Computed edits to an antibody Fv at the ArsD surface

The most distinctive residue at this site is a glutamine on the target, lying where a helix gives way to a short loop, because both chains of the antibody meet there. The target is the arsenical resistance operon transcriptional repressor ArsD from an unclassified member of the Armatimonadota, and the sequence used may be one domain of it. ArsD proteins are best known for handling arsenic in microbial resistance systems. The binder is an antibody Fv, with a heavy chain (HC) and a light chain (LC). All structures and binding effects described here are computed predictions; none has been measured.

Target sequence: METQNVIEVFDPPMCCAGGLCGPDVDENLLRFNEALITLKKQLGNGIATYRYLANQQFEKFKANAAVMKLIHGQAMSALPVTVVNGAVLHQGAYPTLEELLGAINGKGENEEV
Starting design: VH: QVQLQQPGADLVRPGVSVKLSCKASGYTFTDDSMNWVKQRPGQGLEWIGMIFPRTGVTRLSQKFKDKATLTVDKSSSTAYMQLSSPTSEDSAVYYCARRVTNPNTIHYWGQGTLVTVSA VL: DIVLTQSPASLTVSLGQRATISCRASKSLLFFEDDVLEWYQQKPGQPPKLLIYRASNLQSGIPARFSGSGSRTDFTLTINPVEADDVATYYCQQILELPRTFGGGTKLEIK

In silico complex, binder last:
């Protein structure tokens, strides 16, 4: 079985990767960037993360039917979309570190809301 | 078959908060956003906001930010909209609507709840 | 907020004729390769019913006499030929940005 967890993040249009291009910084985006750094530190080669910007990597969006369905239904408001191991974890906002860990360990699907 | 069930009417006293329900059936409730739309008598349509049921994340029109609160109960597949401090300006039909796209783009609307705020 | 201006506000046509309804957006509705504009039909006492999505795509179950055209800021709903069942109010809606907004509506009547 594949043991590496794959996180794909489909970001809204931004001027650069990670979204830190100007004086006004989205605190939720910063928190998410730090969550991914923490996750990489904890899991090392057990995780691969990919970020795709809507205005730069649209072909990655087009290749993902679940993401495209969300975009066709909600347009910009569907973004960001986070996909963990092929399953949509979050749309419309970035997940927390706890939510990411739960999805990787399978706990997020089995826990009470 | 997909259905969004809303009560037909609700008579509301001014200032007494009201919670409108939208019970979904015939699909996986957590897969799609739920939207709320206002229509005053003889008027056009006005988007209130949306909620993603899987996460509870909401987006509200600025006009409704202090008026409406959107929630879901996943166990009963029910979306709720609470109107705080109702006035006569809140008398309207309120629709819930599910948005689904591609390749079978089908948007499902409830029949609407007529809210009447008495004098 | 994106403003959608519909014209005319009301329209009276004869059965079998063509009805043309315009929707103009205050900014381009292009999102990637699609103009994210929708057309709805609403009859009294009923919820809106989706006719057209992404500017020009006919919703399943809607007669082919309905069509959508246009791009970016200028969009058109065409009903050809008009039938008695088409008496309704028609709305455009953009979903590009929040808040989502509707046009003011066009009431179609048969003379």
């Amino acid at each position: 079985m594949e043991t590496q967890n794959v996180i794909e993040v489909f970001d809204p249009p931004m001027c650069c990767a990670g979204g830190l291009c100007g004086p006004d910084v989205d605190e939720n985006l910063l928190r998410f960037n730090e969550a991914l750094i923490t996750l990489k530190k904890q899991l090392g080669n057990g995780i691969a993360t990919y970020r795709y910007l809507a205005n730069q990597q649209f072909e990655k969006f087009k290749a993902n039917a679940a993401v495209m369905k969300l975009i066709h239904g909600q347009a910009m408001s569907a973004l960001p979309v986070t996909v963990v191991n092929g399953a949509v974890l979050h749309q419309g906002a970035y997940p927390t570190l706890e939510e990411l860990l739960g999805a990787i360990n399978g706990k997020g699907e089995n826990e009470e809301v | 078959q997909v259905q969004l069930q809303q009560p037909g009417a609700d008579l509301v006293r001014p200032g007494v908060s009201v919670k409108l329900s939208c019970k979904a059936s015939g699909y996986t409730f957590t897969d799609d956003s739920m939207n709320w739309v206002k229509q005053r008598p003889g008027q056009g349509l006005e988007w209130i906001g949306m909620i993603f049921p899987r996460t509870g994340v909401t987006r509200l029109s600025q006009k409704f930010k202090d008026k409406a609160t959107l929630t879901v109960d996943k166990s009963s597949s029910t979306a709720y909209m609470q109107l705080s401090s109702p006035t006569s300006e809140d008398s309207a039909v309120y629709y819930c609507a599910r948005r689904v796209t591609n390749p079978n783009t089908i948007h499902y609307w409830g029949q609407g709840t007529l809210v009447t705020v008495s004098a | 907020d994106i403003v959608l201006t519909q014209s005319p506000a009301s329209l009276t046509v004869s059965l079998g004729q063509r009805a043309t309804i315009s929707c103009r957006a205050s900014k381009s509705l292009l999102f990637f390769e699609d103009d994210v504009l929708e057309w709805y039909q609403q009859k009294p006492g009923q919820p809106p019913k989706l006719l057209i999505y992404r500017a020009s795509n006919l919703q399943s179950g809607i007669p082919a006499r309905f069509s959508g055209s246009g791009s970016r800021t200028d969009f058109t709903l065409t009903i050809n030929p008009v039938e008695a069942d088409d008496v309704a109010t028609y709305y455009c809606q953009q979903i590009l940005e929040l808040p989502r907004t509707f046009g003011g509506g066009t009431k179609l009547e048969i003379k």

Residues are numbered sequentially along each chain shown, not by an antibody numbering scheme. The glutamine is target Gln74. In the starting design HC Ser33 hydrogen-bonds to it, while the side chain of LC Arg100 bonds to its backbone and to target Ser77. Around it the site is largely greasy: LC Phe31 and Phe32 cover target Ala54, Phe58, Ile71, Ala75 and Met76. Charge enters at the edge, where LC Glu33 forms a salt bridge with target Lys62. On the other side, the second heavy-chain loop (CDR-H2) lies along target His90 to Ala93, and the side chain of HC Arg59 bonds to the backbone of Gly92. Each mutant below is compared with the incumbent, the best design so far, which at first is the starting design.

The first mutant carries P53L in CDR-H2 and N102D in CDR-H3, both in the HC. It is expected to be a stronger binder than the starting design and becomes the incumbent. Neither Pro53 nor its leucine replacement holds a lasting contact with the target. Residue 102 makes only a slight contact with target Lys69, as asparagine and as aspartate alike. Elsewhere, HC Phe52 gains a contact with target Gln74 and LC Leu98 loses one with Ser77. A negative charge near a lysine may help, but the two edits are not separated.

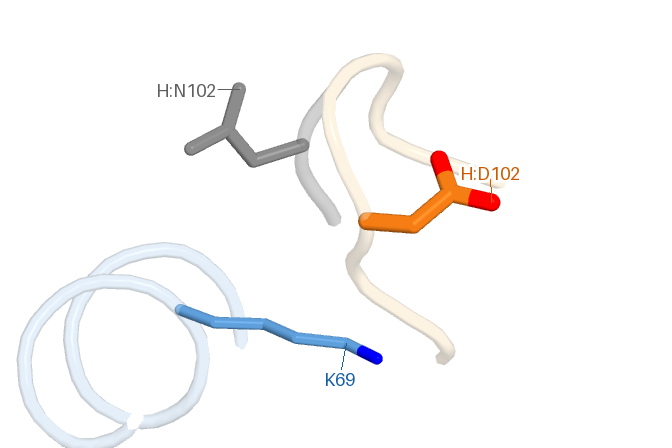
Close-up of HC N102D near target Lys69, with the old side chain in gray, the new one in orange, the target's residues in blue, and the old binder laid onto the new pose. Dashes in these pictures mark polar contacts in a single prediction; the text follows the consensus of the predictions, so the two can differ.

The next mutant combines HC D31K, in CDR-H1, with LC L98W, in CDR-L3. Its predicted binding is far weaker, so the incumbent stands. Asp31 rests against target Leu70 and makes a hydrogen bond from its backbone to Gln91. Lys31 loses both and only grazes target Glu112. Trp98 does settle against Ser77, where leucine made only light contact, and HC Asp102 gains a salt bridge with Lys69. These gains evidently do not compensate, and the loss of both contacts at position 31 is a likely contributor.

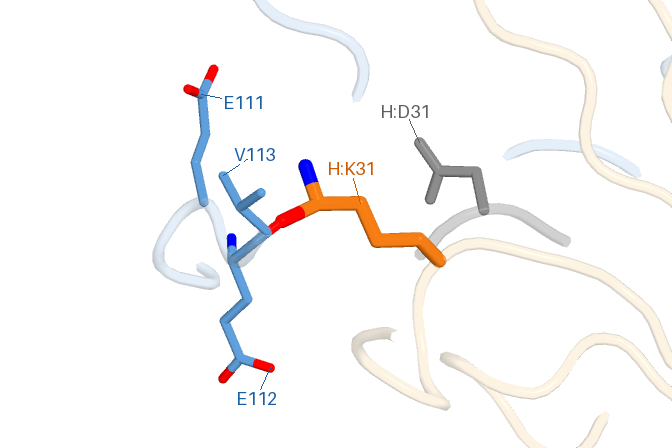
Close-up of HC D31K with target Glu111, Glu112 and Val113, the old binder laid onto the new pose.

HC D31P is then paired with LC F32W, in CDR-L1. This mutant ranks far lower than the incumbent, which is kept. Pro31 retains the backbone hydrogen bond to target Gln91 and touches that residue, but gives up Leu70. Trp32 keeps the contacts of phenylalanine with Ala54, Phe58, Phe61 and Ile71 and adds Met68, while HC Phe52 loses Gln74. The listed contacts do not account for so large a drop; tryptophan is bulkier than phenylalanine, and crowding is one possibility.

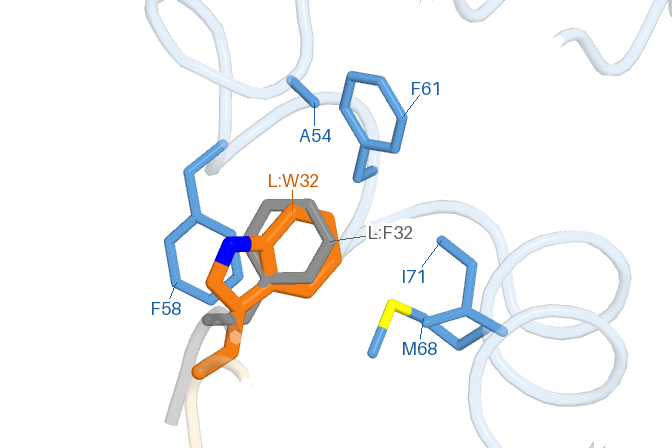
Close-up of LC F32W with target Ala54, Phe58, Phe61, Met68 and Ile71.

Another mutant brings together HC T101S, in CDR-H3, and LC L98P. It is predicted to bind more tightly than the incumbent and replaces it. Thr101 makes only passing contact with target Lys69 and Gly73, whereas Ser101 sits against Leu70 and hydrogen-bonds to Gln74. Position 98 touches Ser77 lightly before and after. The side chain of HC Arg59 gains a bond to the backbone of Ser77, and LC Leu96 gains a backbone-to-backbone bond with Met76, though LC Arg54 lets go of His72. Serine keeps the hydroxyl of threonine in a smaller side chain, which may allow the closer fit, but L98P could also contribute.

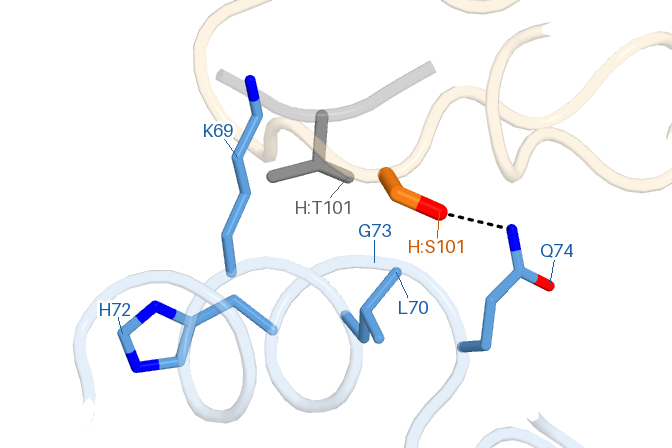
Close-up of HC T101S with target Lys69, Leu70, His72, Gly73 and Gln74.

Two HC edits, D31N and R59P, come next. The mutant is inferior by the score, and the incumbent remains. Asn31 still lies against target Leu70 but loses the backbone hydrogen bond to Gln91. Arg59, in CDR-H2, uses its side chain to bond to the backbone of Ser77 and Gly92; Pro59 has no lasting contact at all. Proline has no polar side-chain group to replace those bonds, which probably matters, although the change at 31 may add to the loss.

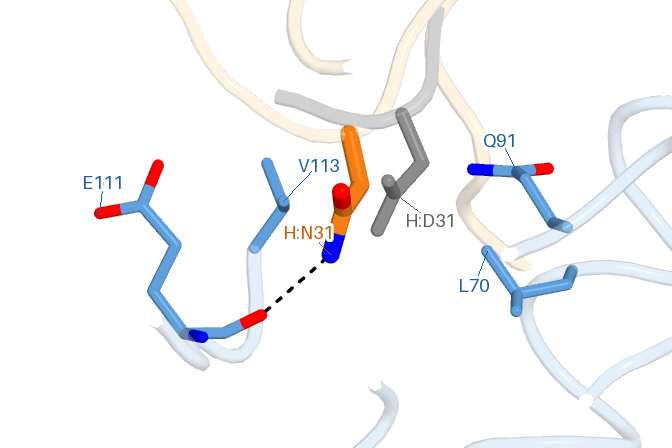
Close-up of HC D31N with target Leu70, Gln91, Glu111 and Val113.

With HC D32E and HC D102L together, predicted binding is weaker and the incumbent is retained. Position 32, in CDR-H1, brushes target Gln74 as either acid. Asp102 lightly touches Lys69 and Gly73, and Leu102 only Lys69. HC Ser101 gains a contact with Lys69 and a side-chain bond to its backbone, but HC Asp31 loses Leu70 and HC Arg99 loses both its contact with Gln74 and its backbone bond there. Leucine cannot supply the negative charge that aspartate offers near Lys69, a plausible part of the cost.

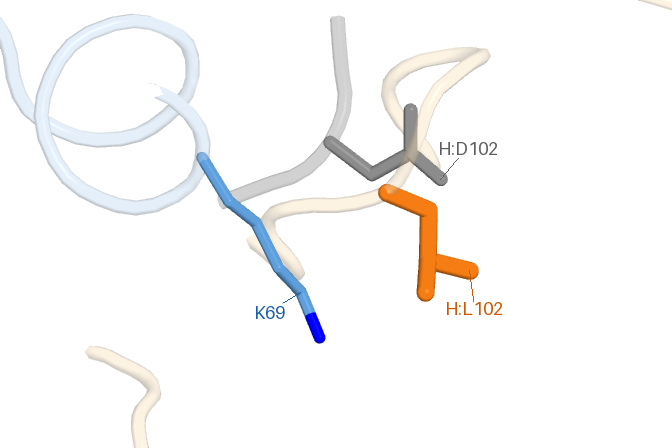
Close-up of HC D102L with target Lys69.

A further mutant holds HC V100H, in CDR-H3, and LC R100Q, in CDR-L3. It ranks lower than the incumbent, which carries on. Residue 100 of the HC skims target Gly73 and Gln74 whether valine or histidine. LC Arg100 bonds through its side chain to both the backbone and the side chain of Gln74; Gln100 bonds to Ser77 instead. HC Ser101 also loses its bond to Gln74, taking up Lys69 and a backbone-to-backbone bond with Gly73, and HC Asp31 loses its bond to Gln91. HC Val57 gains Gly92. The contacts do not show which edit is responsible.

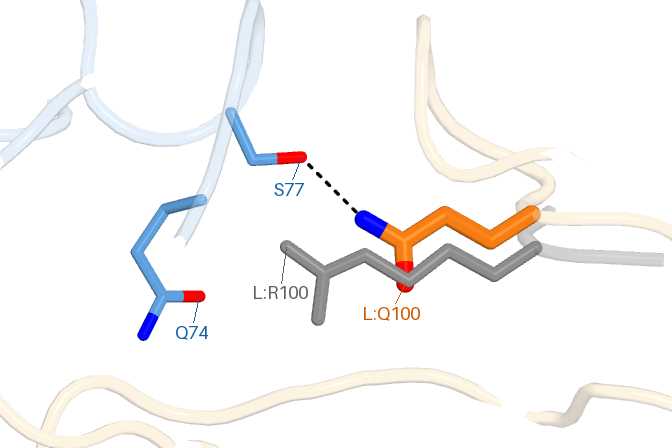
Close-up of LC R100Q with target Gln74 and Ser77.

HC F52L and LC I95V are milder changes of size, tried together. The mutant scores about level with the incumbent and does not displace it. Phe52, in CDR-H2, covers target Gln74, Ser77 and Gln91; Leu52 keeps the first and last. Position 95, in CDR-L3, makes the same slight contact with Gln74 and Ala75 either way. HC Thr55 gains a contact with Gln91 and a side-chain bond to its backbone, and HC Val57 gains Gly92. Leucine is still a sizeable greasy side chain, which may be why little changes.

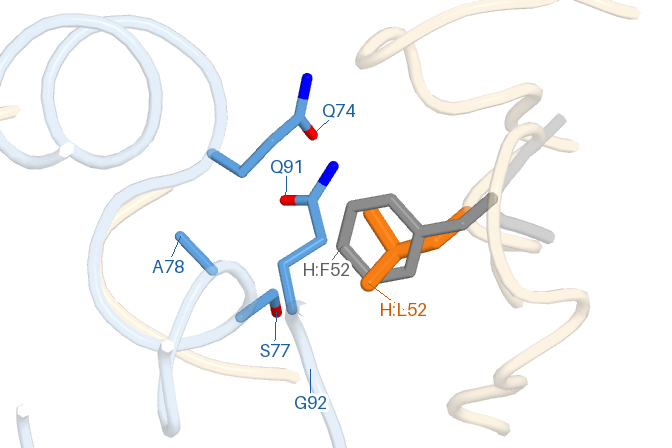
Close-up of HC F52L with target Gln74, Ser77, Ala78, Gln91 and Gly92.

Neighboring residues in CDR-H3 change in the mutant with HC R99K and HC V100I. It is expected to be a weaker binder, and the incumbent holds. Arg99 lies against target Gly73 and Gln74 and makes a backbone hydrogen bond to Gln74. Lys99 keeps that bond but loses the side-chain contacts, while position 100 is as lightly engaged as before. Since lysine preserves the positive charge, charge alone seems not to be what arginine provides, though V100I may also play a part.

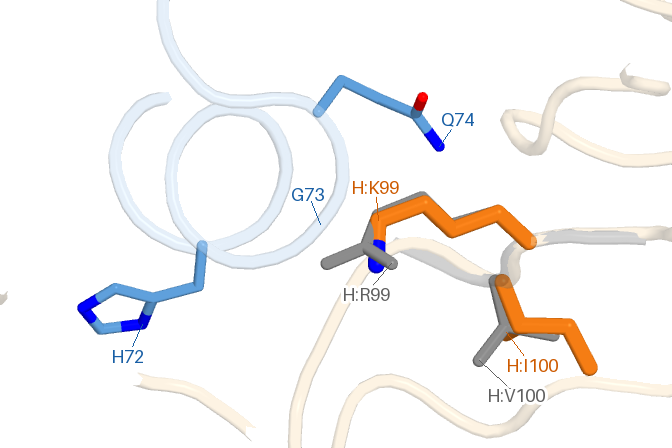
Close-up of HC R99K and HC V100I with target His72, Gly73 and Gln74.

Next, HC R54G, in CDR-H2, is joined to LC V36Y, in CDR-L1. This mutant is superior by the score and becomes the incumbent. HC Arg54 only grazes target Val88 to Gln91, and Gly54 touches nothing steadily. LC Val36 reaches Ala75 alone, but Tyr36 covers Ile71, His72 and Ala75. Around it, LC Phe31 exchanges Ala75 for Ala54 and Leu79, and LC Asp34 gains a hydrogen bond to His72. The larger, aromatic tyrosine probably helps by covering more of the greasy surface, but R54G is not tested apart from it.

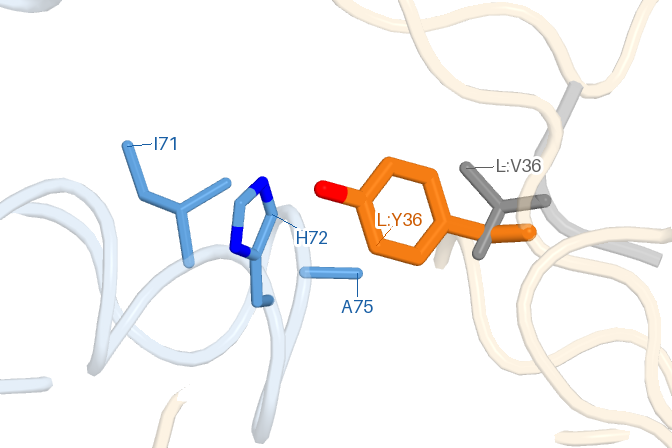
Close-up of LC V36Y with target Ile71, His72 and Ala75.

The mutant with HC D31W and LC F32S is predicted to bind far more weakly than this incumbent, which stays. The model now places the antibody differently on the target. Trp31 leaves Leu70 and Gln91 for Pro13, Phe58 and Met76. Phe32 had covered Ala54, Phe58 and Phe61; Ser32 touches Arg51 and bonds to its backbone. Serine is too small and polar to replace the greasy contact of phenylalanine, a likely factor alongside the change at 31.

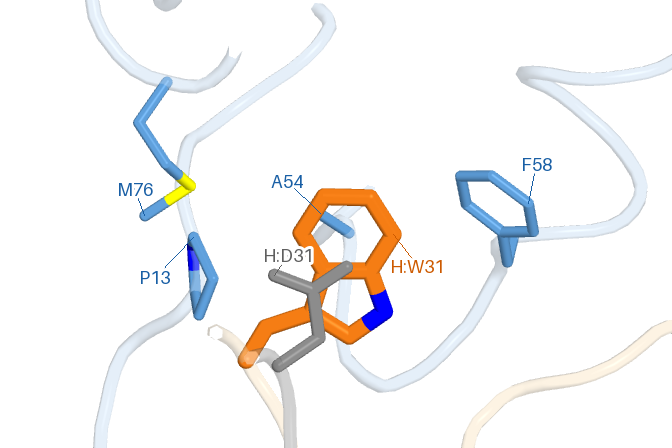
Close-up of HC D31W with target Pro13, Ala54, Phe58 and Met76, the old binder laid onto the new pose.

Two polar LC residues are altered by D34N and R100S. Predicted binding is about the same, and the incumbent is not replaced. Asn34 loses the hydrogen bond to target His72, keeping a faint touch. Ser100 loses both of the bonds that Arg100 makes to Gln74 and has no steady contact. In return LC Phe32 gains Lys62 and Met68, and LC Glu97 gains Met76. These new contacts may offset the lost polar ones.

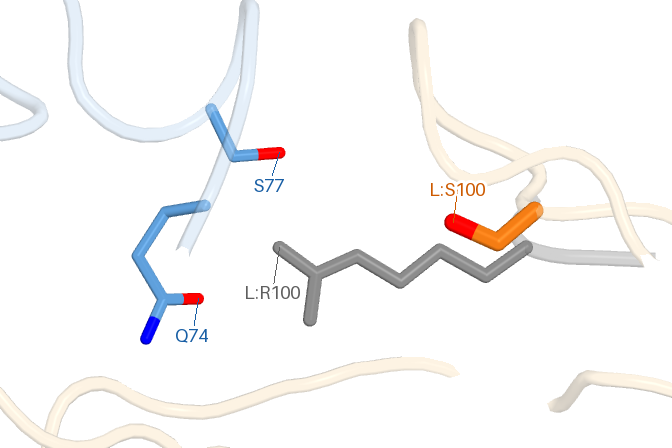
Close-up of LC R100S with target Gln74 and Ser77.

HC R59N and LC F32Q make up the following mutant. It ranks far below the incumbent, which is kept, and the antibody again shifts to a different placement. Arg59 gives up its bonds to the backbone of Ser77 and Gly92, and Asn59 only brushes Cys15, Gly22 and Pro23. Gln32 abandons Ala54, Phe58 and Phe61 for Tyr50 and Arg51, bonding to the backbone of the latter. A polar glutamine is a poor substitute for an aromatic ring on a greasy patch, which may explain part of the loss.

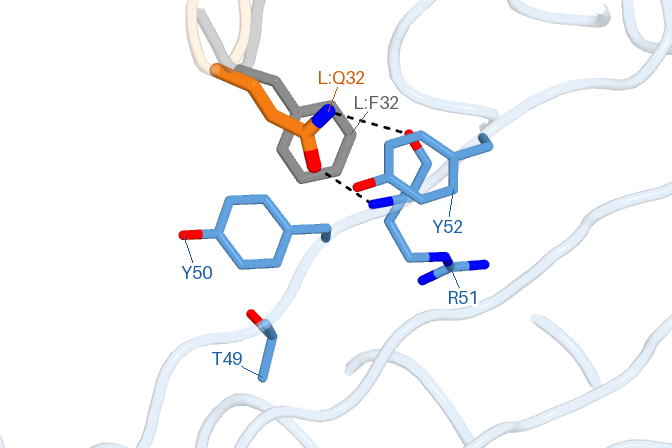
Close-up of LC F32Q with target Thr49, Tyr50, Arg51 and Tyr52, the old binder laid onto the new pose.

HC F52V and HC S101G trim two side chains at once. The mutant is expected to be a weaker binder, leaving the incumbent in place. Phe52 covers target Gln74, Ser77, Gln91 and Gly92, while Val52 reaches none of them steadily. Ser101 loses Leu70 and its bond to Gln74, and Gly101 makes only light contact with Lys69, Gly73 and Gln74. HC Asp31 also loses Leu70 and HC Arg59 its bond to Ser77, against a gain of Met68 by LC Phe32. Both smaller residues leave less to hold the target, and the loss cannot be divided between them.

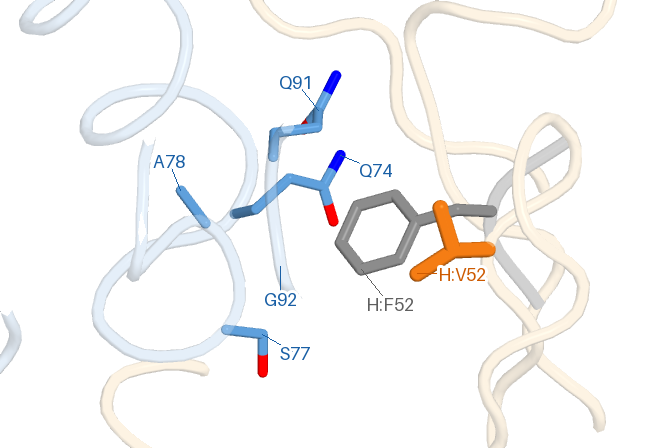
Close-up of HC F52V with target Gln74, Ser77, Ala78, Gln91 and Gly92.

In CDR-L3, LC I95F and LC L96W both add aromatic bulk. The mutant is inferior by the score, and the incumbent is unchanged. Phe95 contacts target Gln74 and Ala75 more firmly than isoleucine did. Trp96 keeps both the backbone-to-backbone bond with Met76 and the contact with it. Nothing in these contacts explains the loss; crowding from the added size is only a possibility.

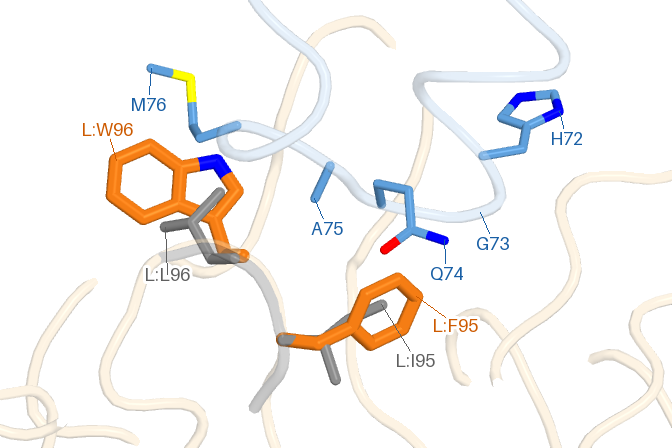
Close-up of LC L96W and LC I95F with target His72, Gly73, Gln74, Ala75 and Met76.

HC P103K and HC T105R add two positive charges to CDR-H3. The mutant scores about the same as the incumbent and does not supplant it. Pro103 rests against target Lys69, and Lys103 loses that contact, perhaps because like charges repel. Position 105 has no steady contact before or after. LC Phe32 gains Met68, which may offset some of the loss.

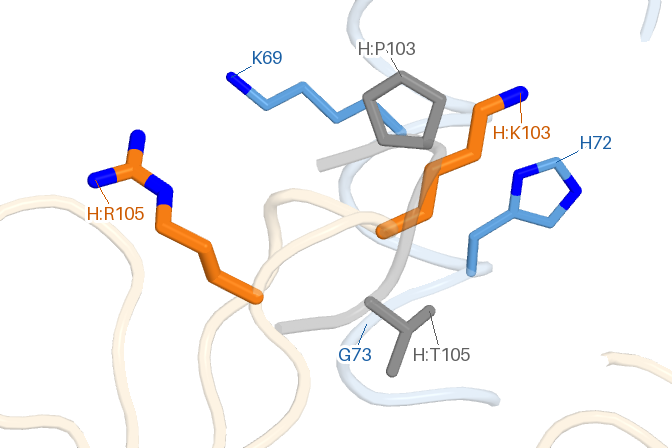
Close-up of HC P103K and HC T105R with target Lys69, His72 and Gly73.

The overall best is therefore the mutant that introduced HC R54G and LC V36Y, which also carries HC P53L, T101S and N102D and LC L98P. It is predicted to bind far more tightly than the starting design, and the model is confident of its interface.

Final design: VH: QVQLQQPGADLVRPGVSVKLSCKASGYTFTDDSMNWVKQRPGQGLEWIGMIFLGTGVTRLSQKFKDKATLTVDKSSSTAYMQLSSPTSEDSAVYYCARRVSDPNTIHYWGQGTLVTVSA VL: DIVLTQSPASLTVSLGQRATISCRASKSLLFFEDDYLEWYQQKPGQPPKLLIYRASNLQSGIPARFSGSGSRTDFTLTINPVEADDVATYYCQQILEPPRTFGGGTKLEIK

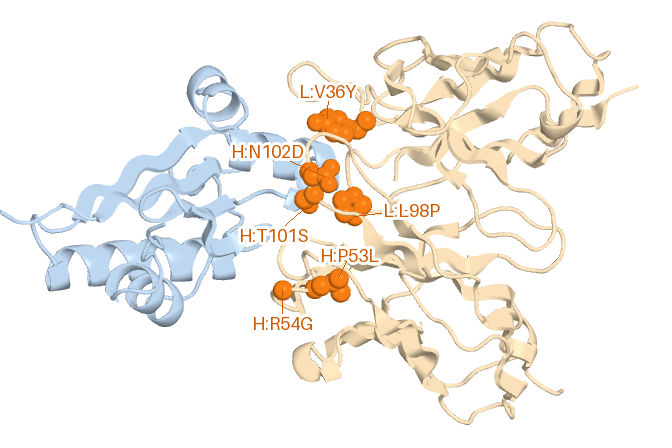
The whole final complex, with the target in pale blue, the binder in pale orange, and the side chains that differ from the start as orange spheres.

The predictions favor a binder that treats this site as a greasy helical surface with polar anchor points. LC 32 should stay phenylalanine: tryptophan, serine and glutamine all come with large predicted losses, though always beside a second edit at HC 31 or HC 59. LC 36 appears to suit a large aromatic such as tyrosine against target Ile71, His72 and Ala75. HC 52 needs greasy bulk; leucine is tolerated, while valine appears in a weaker mutant that also lacks Ser101.

Among the polar positions, HC 31 is best left as aspartate, since lysine, proline, asparagine and tryptophan each lose a contact with Leu70 or Gln91 and each sits in a weaker mutant. HC 59 favors arginine, whose side chain bonds to the target's backbone; proline and asparagine do not keep those bonds. HC 99 also seems to prefer arginine to lysine. Small, hydroxyl-bearing serine suits HC 101 beside Gln74, and an acid at HC 102 suits the neighborhood of Lys69. LC 100 is less clear: its arginine bonds to Gln74, yet serine is tolerated alongside D34N, while glutamine appears in a weaker mutant. What to avoid, with the doubt that paired edits leave, is polar replacement of the aromatic at LC 32, loss of the contacts at HC 31 and HC 59, and extra aromatic bulk at LC 95 and 96.